Interviewer: The target is a DUF4082 domain-containing protein from a Saprospiraceae bacterium, and the sequence may be only one domain of it. The starting binder is a three-helix minibinder of 63 residues.
Target sequence: MIPKYYFILMLGILFSQCSDENSNPLESPIFSLLQSPGIKIDTVTQAANTWEYGFKFTSLVNGKLSKLGILVPDTGTYKVRLYNLSSNTLLLEQNIASKKVNTESFVSISPIEIATGTNFGVSLVADVFFNVRNANGDVFNFPITKGNIKILSFNEDPCGTNGCPFFPATSVTALIAPCVNIGFTAD
Starting binder: MTEREKSFYAQIAALEEKMRELEEENGPITEEFKKSGDKKKKRAWAEYEYAALRIKALERALQ

The two are predicted to dock like this:
Amino acid sequence: MIPKYYFILMLGILFSQCSDENSNPLESPIFSLLQSPGIKIDTVTQAANTWEYGFKFTSLVNGKLSKLGILVPDTGTYKVRLYNLSSNTLLLEQNIASKKVNTESFVSISPIEIATGTNFGVSLVADVFFNVRNANGDVFNFPITKGNIKILSFNEDPCGTNGCPFFPATSVTALIAPCVNIGFTAD
Amino acid sequence: MTEREKSFYAQIAALEEKMRELEEENGPITEEFKKSGDKKKKRAWAEYEYAALRIKALERALQ
């Protein structure tokens, strides 16, 4: 009877298989934001033209961004854009299908390293959106931290179907369009 | 005038109408509304400010 040899072998197999496993939770800061007390969702409005909507963020820790998501009040395929704002660089454009209205749709992306202190922007190019506000009438007071993600601002501009030349410049605090999201995991 | 320009002007007009409606309901919308203890006044300021910001974004894009 040799139970300790099987135990040692099983540990060796587990360690070998877990060399790159990350057990930290997947963080979705916009989902967390929408769970905040006193958030009121407004009636859906279709814009007369296409806007680019999104938020700026930084991470409190190093990690990886492995998912992009949308939450929109229509079906269709929508362009999501990810920017490094510190270098003013468009990192990724990802089309995401909304197959069911008012349902989060996420896709996996090749993981992008997120260094703490670097400013990023994530945006959606769309002609549909919803807004949220504080039910008490207050504006949103940025920055807002959810987990390891510090949301710096929400921004939007009416740049059309090709999107803006850079991340949208118009910062909003009274009503925000939280229709794009990320999936982040701390290292 | 392009279809894009027509769409932008239509959106500006709708936002200006919203701002006018807020002023009809509340009188002039001032910074005191932002700090008010009255939820309705804070909300009116928030909606007025948002409309004004979108008008600025549309006007900038028209240039």
């Amino acid at each position: 009877m040799i139970p300790k040899y099987y135990f040692i072998l099983m540990l060796g197999i587990l360690f070998s298989q877990c060399s790159d496993e990350n057990s930290n939770p997947l963080e979705s800061p916009i989902f967390s934001l929408l769970q905040s007390p006193g958030i009121k969702i407004d009636t859906v409005t279709q814009a007369a033209n296409t806007w680019e909507y999104g938020f700026k963020f930084t991470s409190l820790v190093n990690g990886k961004l492995s998912k992009l998501g949308i939450l929109v009040p229509d079906t269709g395929t929508y362009k999501v854009r990810l920017y490094n704002l510190s270098s003013n660089t468009l990192l990724l454009e990802q089309n995401i299908a909304s197959k069911k209205v008012n349902t989060e749709s996420f896709v996996s992306i090749s993981p992008i390293e997120i260094a703490t202190g670097t400013n990023f922007g994530v945006s959606l190019v769309a002609d549909v959106f919803f807004n949220v506000r504080n039910a008490n009438g207050d504006v949103f007071n940025f920055p807002i931290t959810k987990g390891n993600i510090k949301i710096l601002s929400f921004n939007e501009d009416p740049c059309g179907t090709n999107g803006c030349p850079f991340f949208p410049a118009t910062s909003v605090t009274a009503l925000i369009a939280p229709c794009v999201n990320i999936g982040f995991t701390a290292d | 005038m392009t279809e894009r320009e027509k769409s932008f002007y239509a959106q500006i007009a709708a936002l200006e109408e919203k701002m006018r409606e807020l002023e009809e309901e509340n009188g002039p919308i001032t910074e005191e509304f932002k700090k008010s203890g009255d939820k309705k006044k804070k909300r009116a300021w928030a909606e007025y400010e948002y409309a004004a910001l979108r008008i600025k974004a549309l006007e900038r894009a028209l240039q």
What does the binding site look like?

Designer: It mixes strands and loops. The target offers greasy surface at Trp51, Val139, Pro158, Val172, Ala174 and Leu175, positive charge at Lys40 and Arg133, and negative charge at Asp138, Glu156 and Asp157. The binder meets it mostly with helix 3, helped by helix 1. Every structure here is a computed model, and every binding change is that model's scoring of the interface, not a measurement.

Interviewer: The first round's mutation is p.Gln11Met/p.Met19Lys/p.Arg43Phe/p.Ala46Leu. What happens?

Designer: Predicted affinity is much lower, so the starting design remains the incumbent. In it, helix 1's Gln11 hydrogen-bonds to the target's Asn49 and lies against Ala48, while Met19 has no lasting contact. On helix 3, Arg43 rests on the target's Arg133 and Ala46 on Ala174. The model finds no dependable arrangement for the variant, so its new contacts can't be read. Swapping polar Gln11 for Met may cost that hydrogen bond, but four changes came together and none can be singled out.

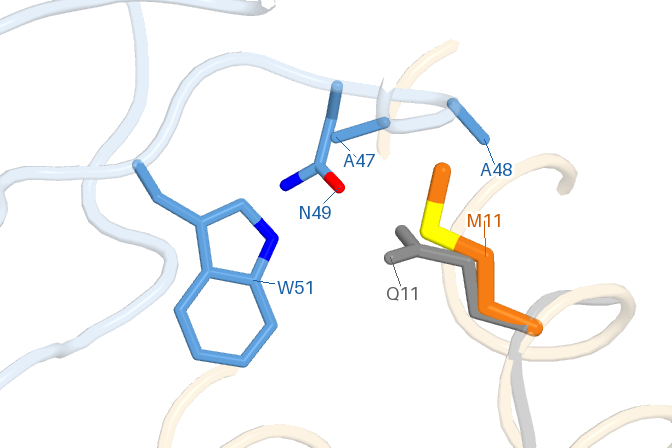
Binder p.Gln11Met on the earlier pose, old side chain gray and new one orange, near target Ala47, Ala48, Asn49 and Trp51 in blue. Dashes in these pictures mark polar contacts in a single prediction; the description keeps to bonds found in a majority of the models.

Interviewer: What about p.Ala57Asn, on helix 3?

Designer: It is predicted to be strongly harmful, and the incumbent stands. The binder's Ala57 sits snugly against the target's Trp51 and Thr170. With Asn there, the predicted complex loses its definition. Probably a larger, polar side chain suits this close contact poorly.

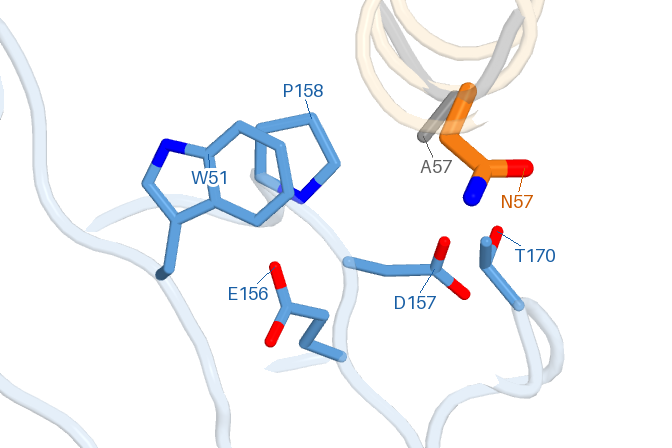
Binder p.Ala57Asn on the earlier pose, with target Trp51, Glu156, Asp157, Pro158 and Thr170.

Interviewer: Then p.Arg4Val/p.Phe8Tyr/p.Gln11Tyr/p.Arg43Glu?

Designer: Computed binding goes down sharply, and nothing is carried forward. On helix 1, Arg4 only grazes the target's Pro158, Phe8 lies on Asn49 and Pro158, and Gln11 holds Asn49. On helix 3, Arg43 sits near the target's Lys40 and Arg133, all positively charged. The variant has no trustworthy pose. Bulky Tyr at position 11 may crowd the site, but the set doesn't say which change does the damage.

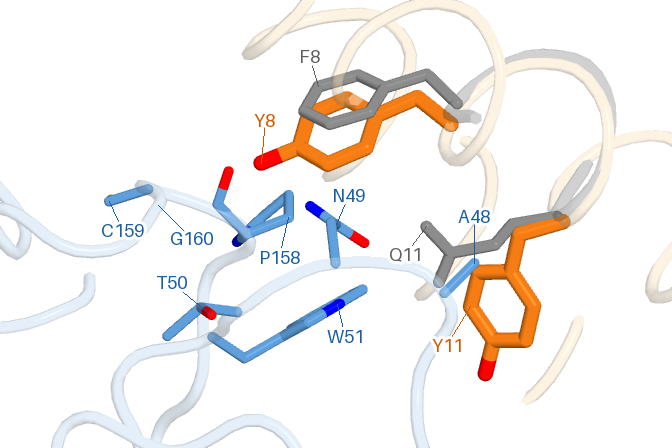
Binder p.Gln11Tyr and p.Phe8Tyr on the earlier pose, with target Ala48, Asn49, Thr50, Trp51, Pro158, Cys159 and Gly160.

Interviewer: And p.Phe8Arg alone?

Designer: It is predicted to impair binding badly, leaving the incumbent in place. Phe8 gives helix 1 a greasy aromatic face against the target's Asn49 and Pro158. Arg puts a charge there instead, which likely suits Pro158 less well, and the model can't place the variant with confidence.

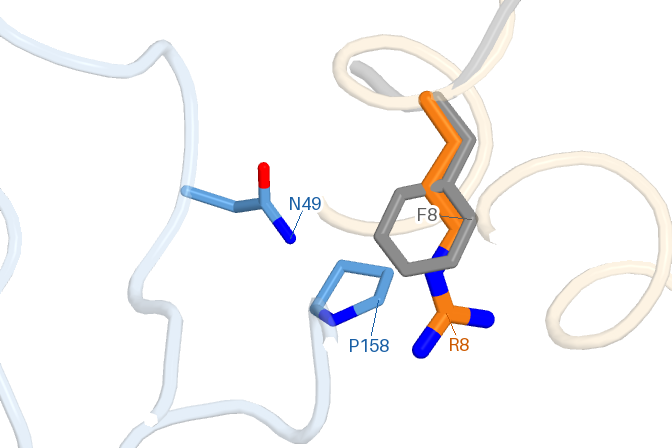
Binder p.Phe8Arg on the earlier pose, with target Asn49 and Pro158.

Interviewer: How does p.Ser7Asp/p.Phe8Leu/p.Glu49Arg/p.Leu53Glu fare?

Designer: Predicted affinity drops a long way, and the incumbent is unchanged. Apart from Phe8, these positions make only light contact: Ser7 with the target's Ala48 and Asn49, Glu49 with Thr173 and Ala174, and Leu53 with Thr170, Ser171 and Val172. Again no reliable pose emerges. Losing the aromatic ring at position 8 may contribute, though the four changes can't be separated.

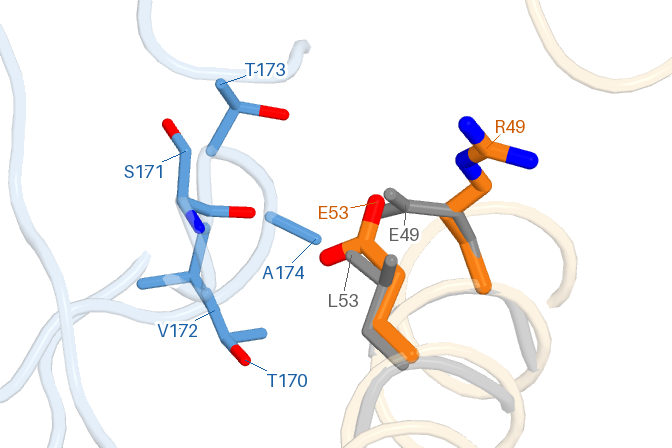
Binder p.Leu53Glu and p.Glu49Arg on the earlier pose, with target Thr170, Ser171, Val172, Thr173 and Ala174.

Interviewer: Now p.Tyr50Phe, in the middle of helix 3.

Designer: It is predicted to be very harmful, so Tyr50 stays. That residue hydrogen-bonds to the target's Glu156 and also covers Val172 and Leu175. Phe keeps the ring but lacks the hydroxyl, so the lost hydrogen bond is the likely reason. The interface is no longer predicted with confidence.

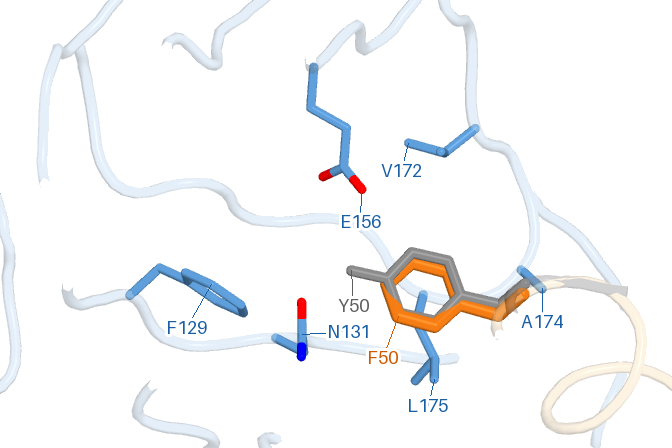
Binder p.Tyr50Phe, with target Phe129, Asn131, Glu156, Val172, Ala174 and Leu175.

Interviewer: What does p.Ala46Ile do?

Designer: Computed binding goes down, clearly though less steeply than in the rounds so far, and the incumbent holds. Ala46, on helix 3, rests against the target's Ala174. The model gives no firm pose with Ile, perhaps because its bulky, branched side chain fits awkwardly there.

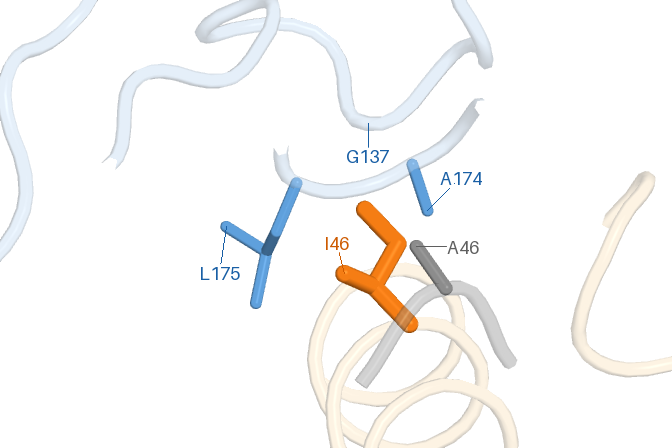
Binder p.Ala46Ile, with target Gly137, Ala174 and Leu175.

Interviewer: Next, p.Ser7Phe/p.Lys34Ile/p.Arg43Gln/p.Tyr50His.

Designer: Predicted affinity is far lower, and the incumbent is kept. Ser7 and helix 2's Lys34 touch the target only lightly, Lys34 at Val139. Arg43 lies on the target's Arg133, and Tyr50 binds Glu156. The variant's contacts are too uncertain to read. Losing the Tyr50 hydroxyl could matter here too, but the changes are confounded.

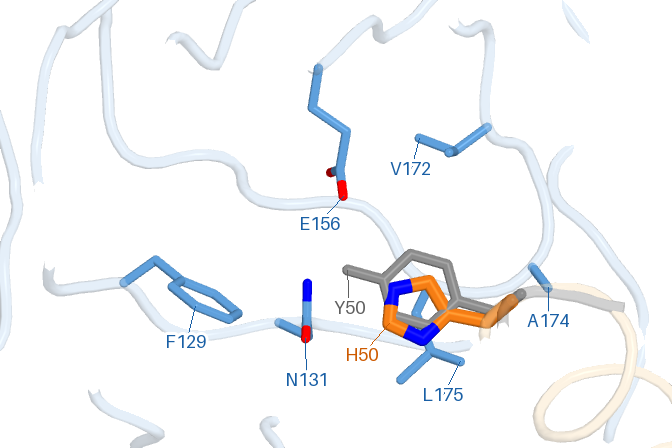
Binder p.Tyr50His on the earlier pose, with target Phe129, Asn131, Glu156, Val172, Ala174 and Leu175.

Interviewer: And p.Ala46Asn?

Designer: It is predicted to impair binding severely, so Ala46 remains. The neighbor is again the target's Ala174, and the pose is again unclear. A polar side chain facing that greasy contact is a plausible cause.

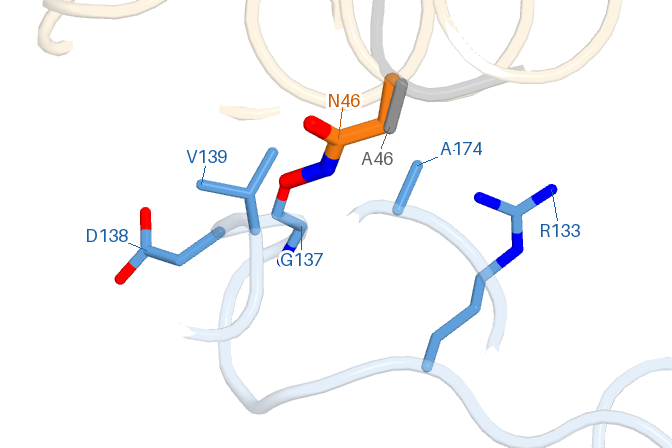
Binder p.Ala46Asn, with target Arg133, Gly137, Asp138, Val139 and Ala174.

Interviewer: What about p.Ser7His, on helix 1?

Designer: Computed binding falls steeply, and the incumbent survives. Ser7 is small and just brushes the target's Ala48 and Asn49. His is much larger and may not fit in that space. The model offers no dependable pose to check this against.

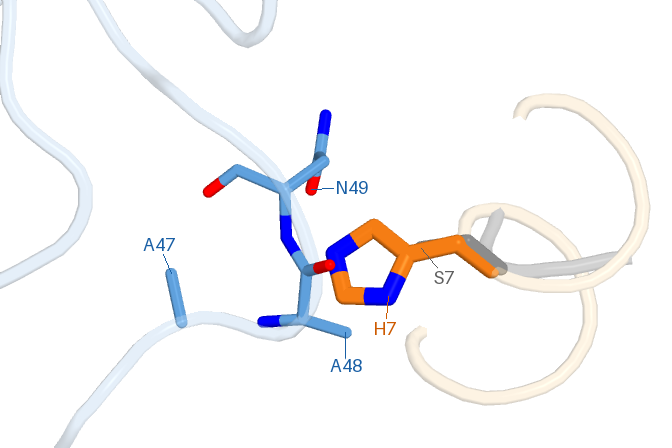
Binder p.Ser7His on the earlier pose, with target Ala47, Ala48 and Asn49.

Interviewer: Then p.Leu53Gln, on helix 3?

Designer: It is predicted to be harmless: binding is about the same, and the incumbent is retained. Gln53 keeps Leu53's light touch on the target's Thr170, Ser171 and Val172. Elsewhere, the binder's Arg43 gains a hydrogen bond to the backbone of target Ala135, while Glu47 no longer packs on Arg133. So slight a contact probably makes the side chain's polarity matter little.

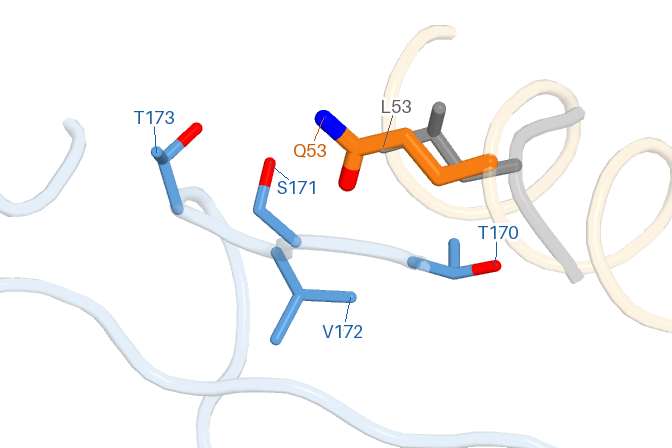
Binder p.Leu53Gln, with target Thr170, Ser171, Val172 and Thr173.

Interviewer: How about p.Tyr50Trp?

Designer: Predicted affinity is much lower, and Tyr50 stays once more. Trp is aromatic too, but it is larger and has no hydroxyl to keep Tyr50's bond with the target's Glu156. That probably explains the loss of a confident interface.

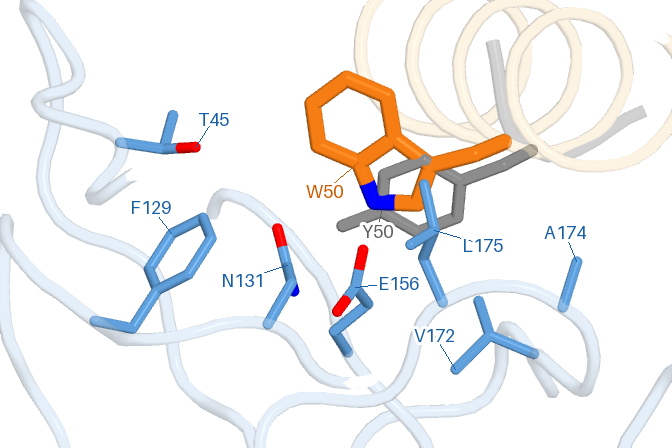
Binder p.Tyr50Trp, with target Thr45, Phe129, Asn131, Glu156, Val172, Ala174 and Leu175.

Interviewer: And p.Arg43Glu by itself?

Designer: It is predicted to improve binding greatly and becomes the new incumbent. Arg43 sat among like charges, the target's Lys40 and Arg133. Glu43 only skims the target's Gly137, so the gain probably comes from removing that repulsion. Tyr50 also picks up a hydrogen bond and packing with the target's Asn131. The same mutation sat in an earlier set that did badly, so its companions there, alone or together, are the likelier problem.

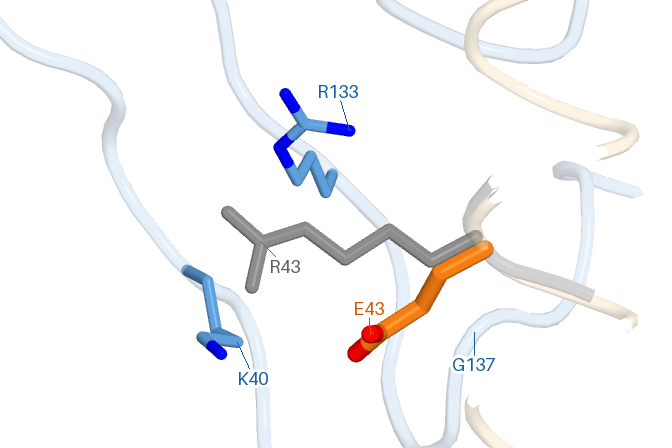
Binder p.Arg43Glu, with target Lys40, Arg133 and Gly137.

Interviewer: With Glu43 in place, what does p.Arg4Glu do?

Designer: Predicted affinity is higher, and the incumbent now carries both Glu4 and Glu43. Near the start of helix 1, Arg4 grazed the target's Pro158; Glu4 instead grazes Cys159 and Gly160. Gln11's hydrogen bond moves from the target's Asn49 to Trp51. These small shifts don't really explain the gain.

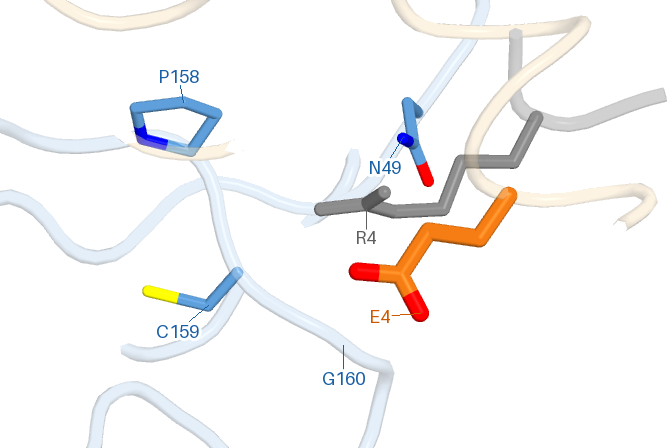
Binder p.Arg4Glu, with target Asn49, Pro158, Cys159 and Gly160.

Interviewer: And p.Glu24Ala/p.Lys39Leu/p.Ala46Leu/p.Leu53Thr on top of those?

Designer: Computed binding goes up, and all four are carried forward. Position 24, on helix 1, has no lasting contact before or after, and Thr53 touches the same target residues as Leu53. Leu39 now packs on the target's Asn136, where Lys39 had only brushed it and Ala135. Leu46 reaches Arg133, Gly137, Val139 and Ala174, where Ala46 lightly met Ala174 and Leu175. Glu43 gains a salt bridge with the target's Arg133, and Glu49 packs on Ala174. The added greasy surface may help, but the mutations aren't tested separately.

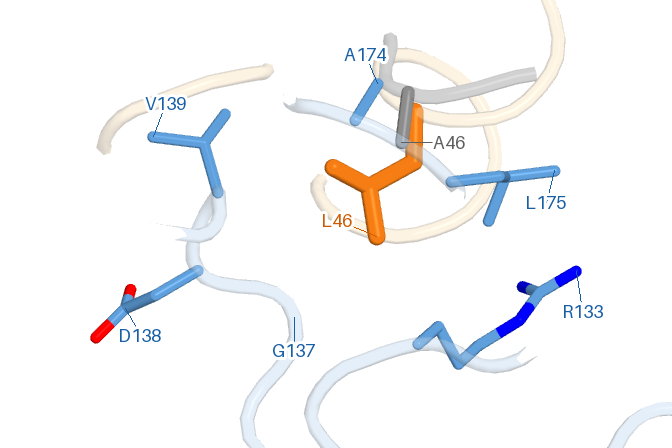
Binder p.Ala46Leu, with target Arg133, Gly137, Asp138, Val139, Ala174 and Leu175.

Interviewer: So which design is best overall?

Designer: This last incumbent, predicted to bind far better than the start. It carries p.Arg4Glu/p.Glu24Ala/p.Lys39Leu/p.Arg43Glu/p.Ala46Leu/p.Leu53Thr.
Final binder: MTEEEKSFYAQIAALEEKMRELEAENGPITEEFKKSGDLKKKEAWLEYEYAATRIKALERALQ

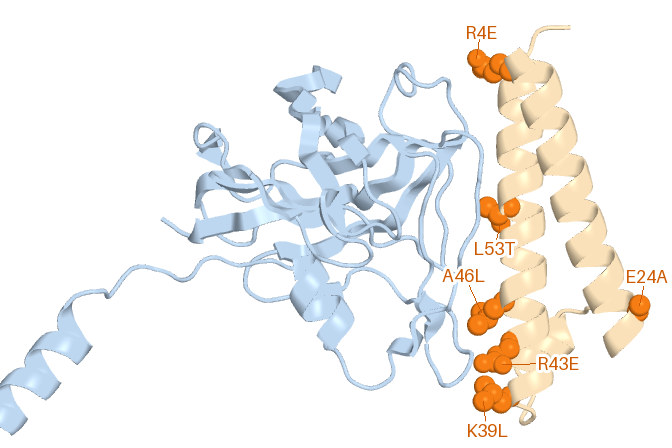
The whole final complex, target pale blue and binder pale orange, with the side chains that differ from the start as orange spheres.

Interviewer: What does this target want from a binder?

Designer: The predictions favor a helix 3 that matches the site's charges. An acid at position 43 suits the target's Lys40 and Arg133, and Glu47 also pairs with Arg133. Lys42 pairs with Asp138, Arg54 with Glu156 and Arg60 with Asp157; those four partners were never varied, so their importance is inferred from contacts alone.

Position 50 favors Tyr, whose ring and hydroxyl both seem to count: Phe and Trp each do much worse. Position 57 favors small Ala over Asn against Trp51. On helix 1, position 8 favors Phe over Arg beside Pro158, and position 7 favors small Ser over His.

Position 46 depends on context. Ile and Asn do worse in the starting design, whereas Leu appears in one poor set and one good one, the latter with Glu43 present. Position 53 is forgiving, at least of Gln. What to avoid, on these predictions, is positive charge facing Lys40 and Arg133, bulk in the tight spots, and any swap that costs Tyr50 its hydroxyl. Whether the final design really binds remains unknown.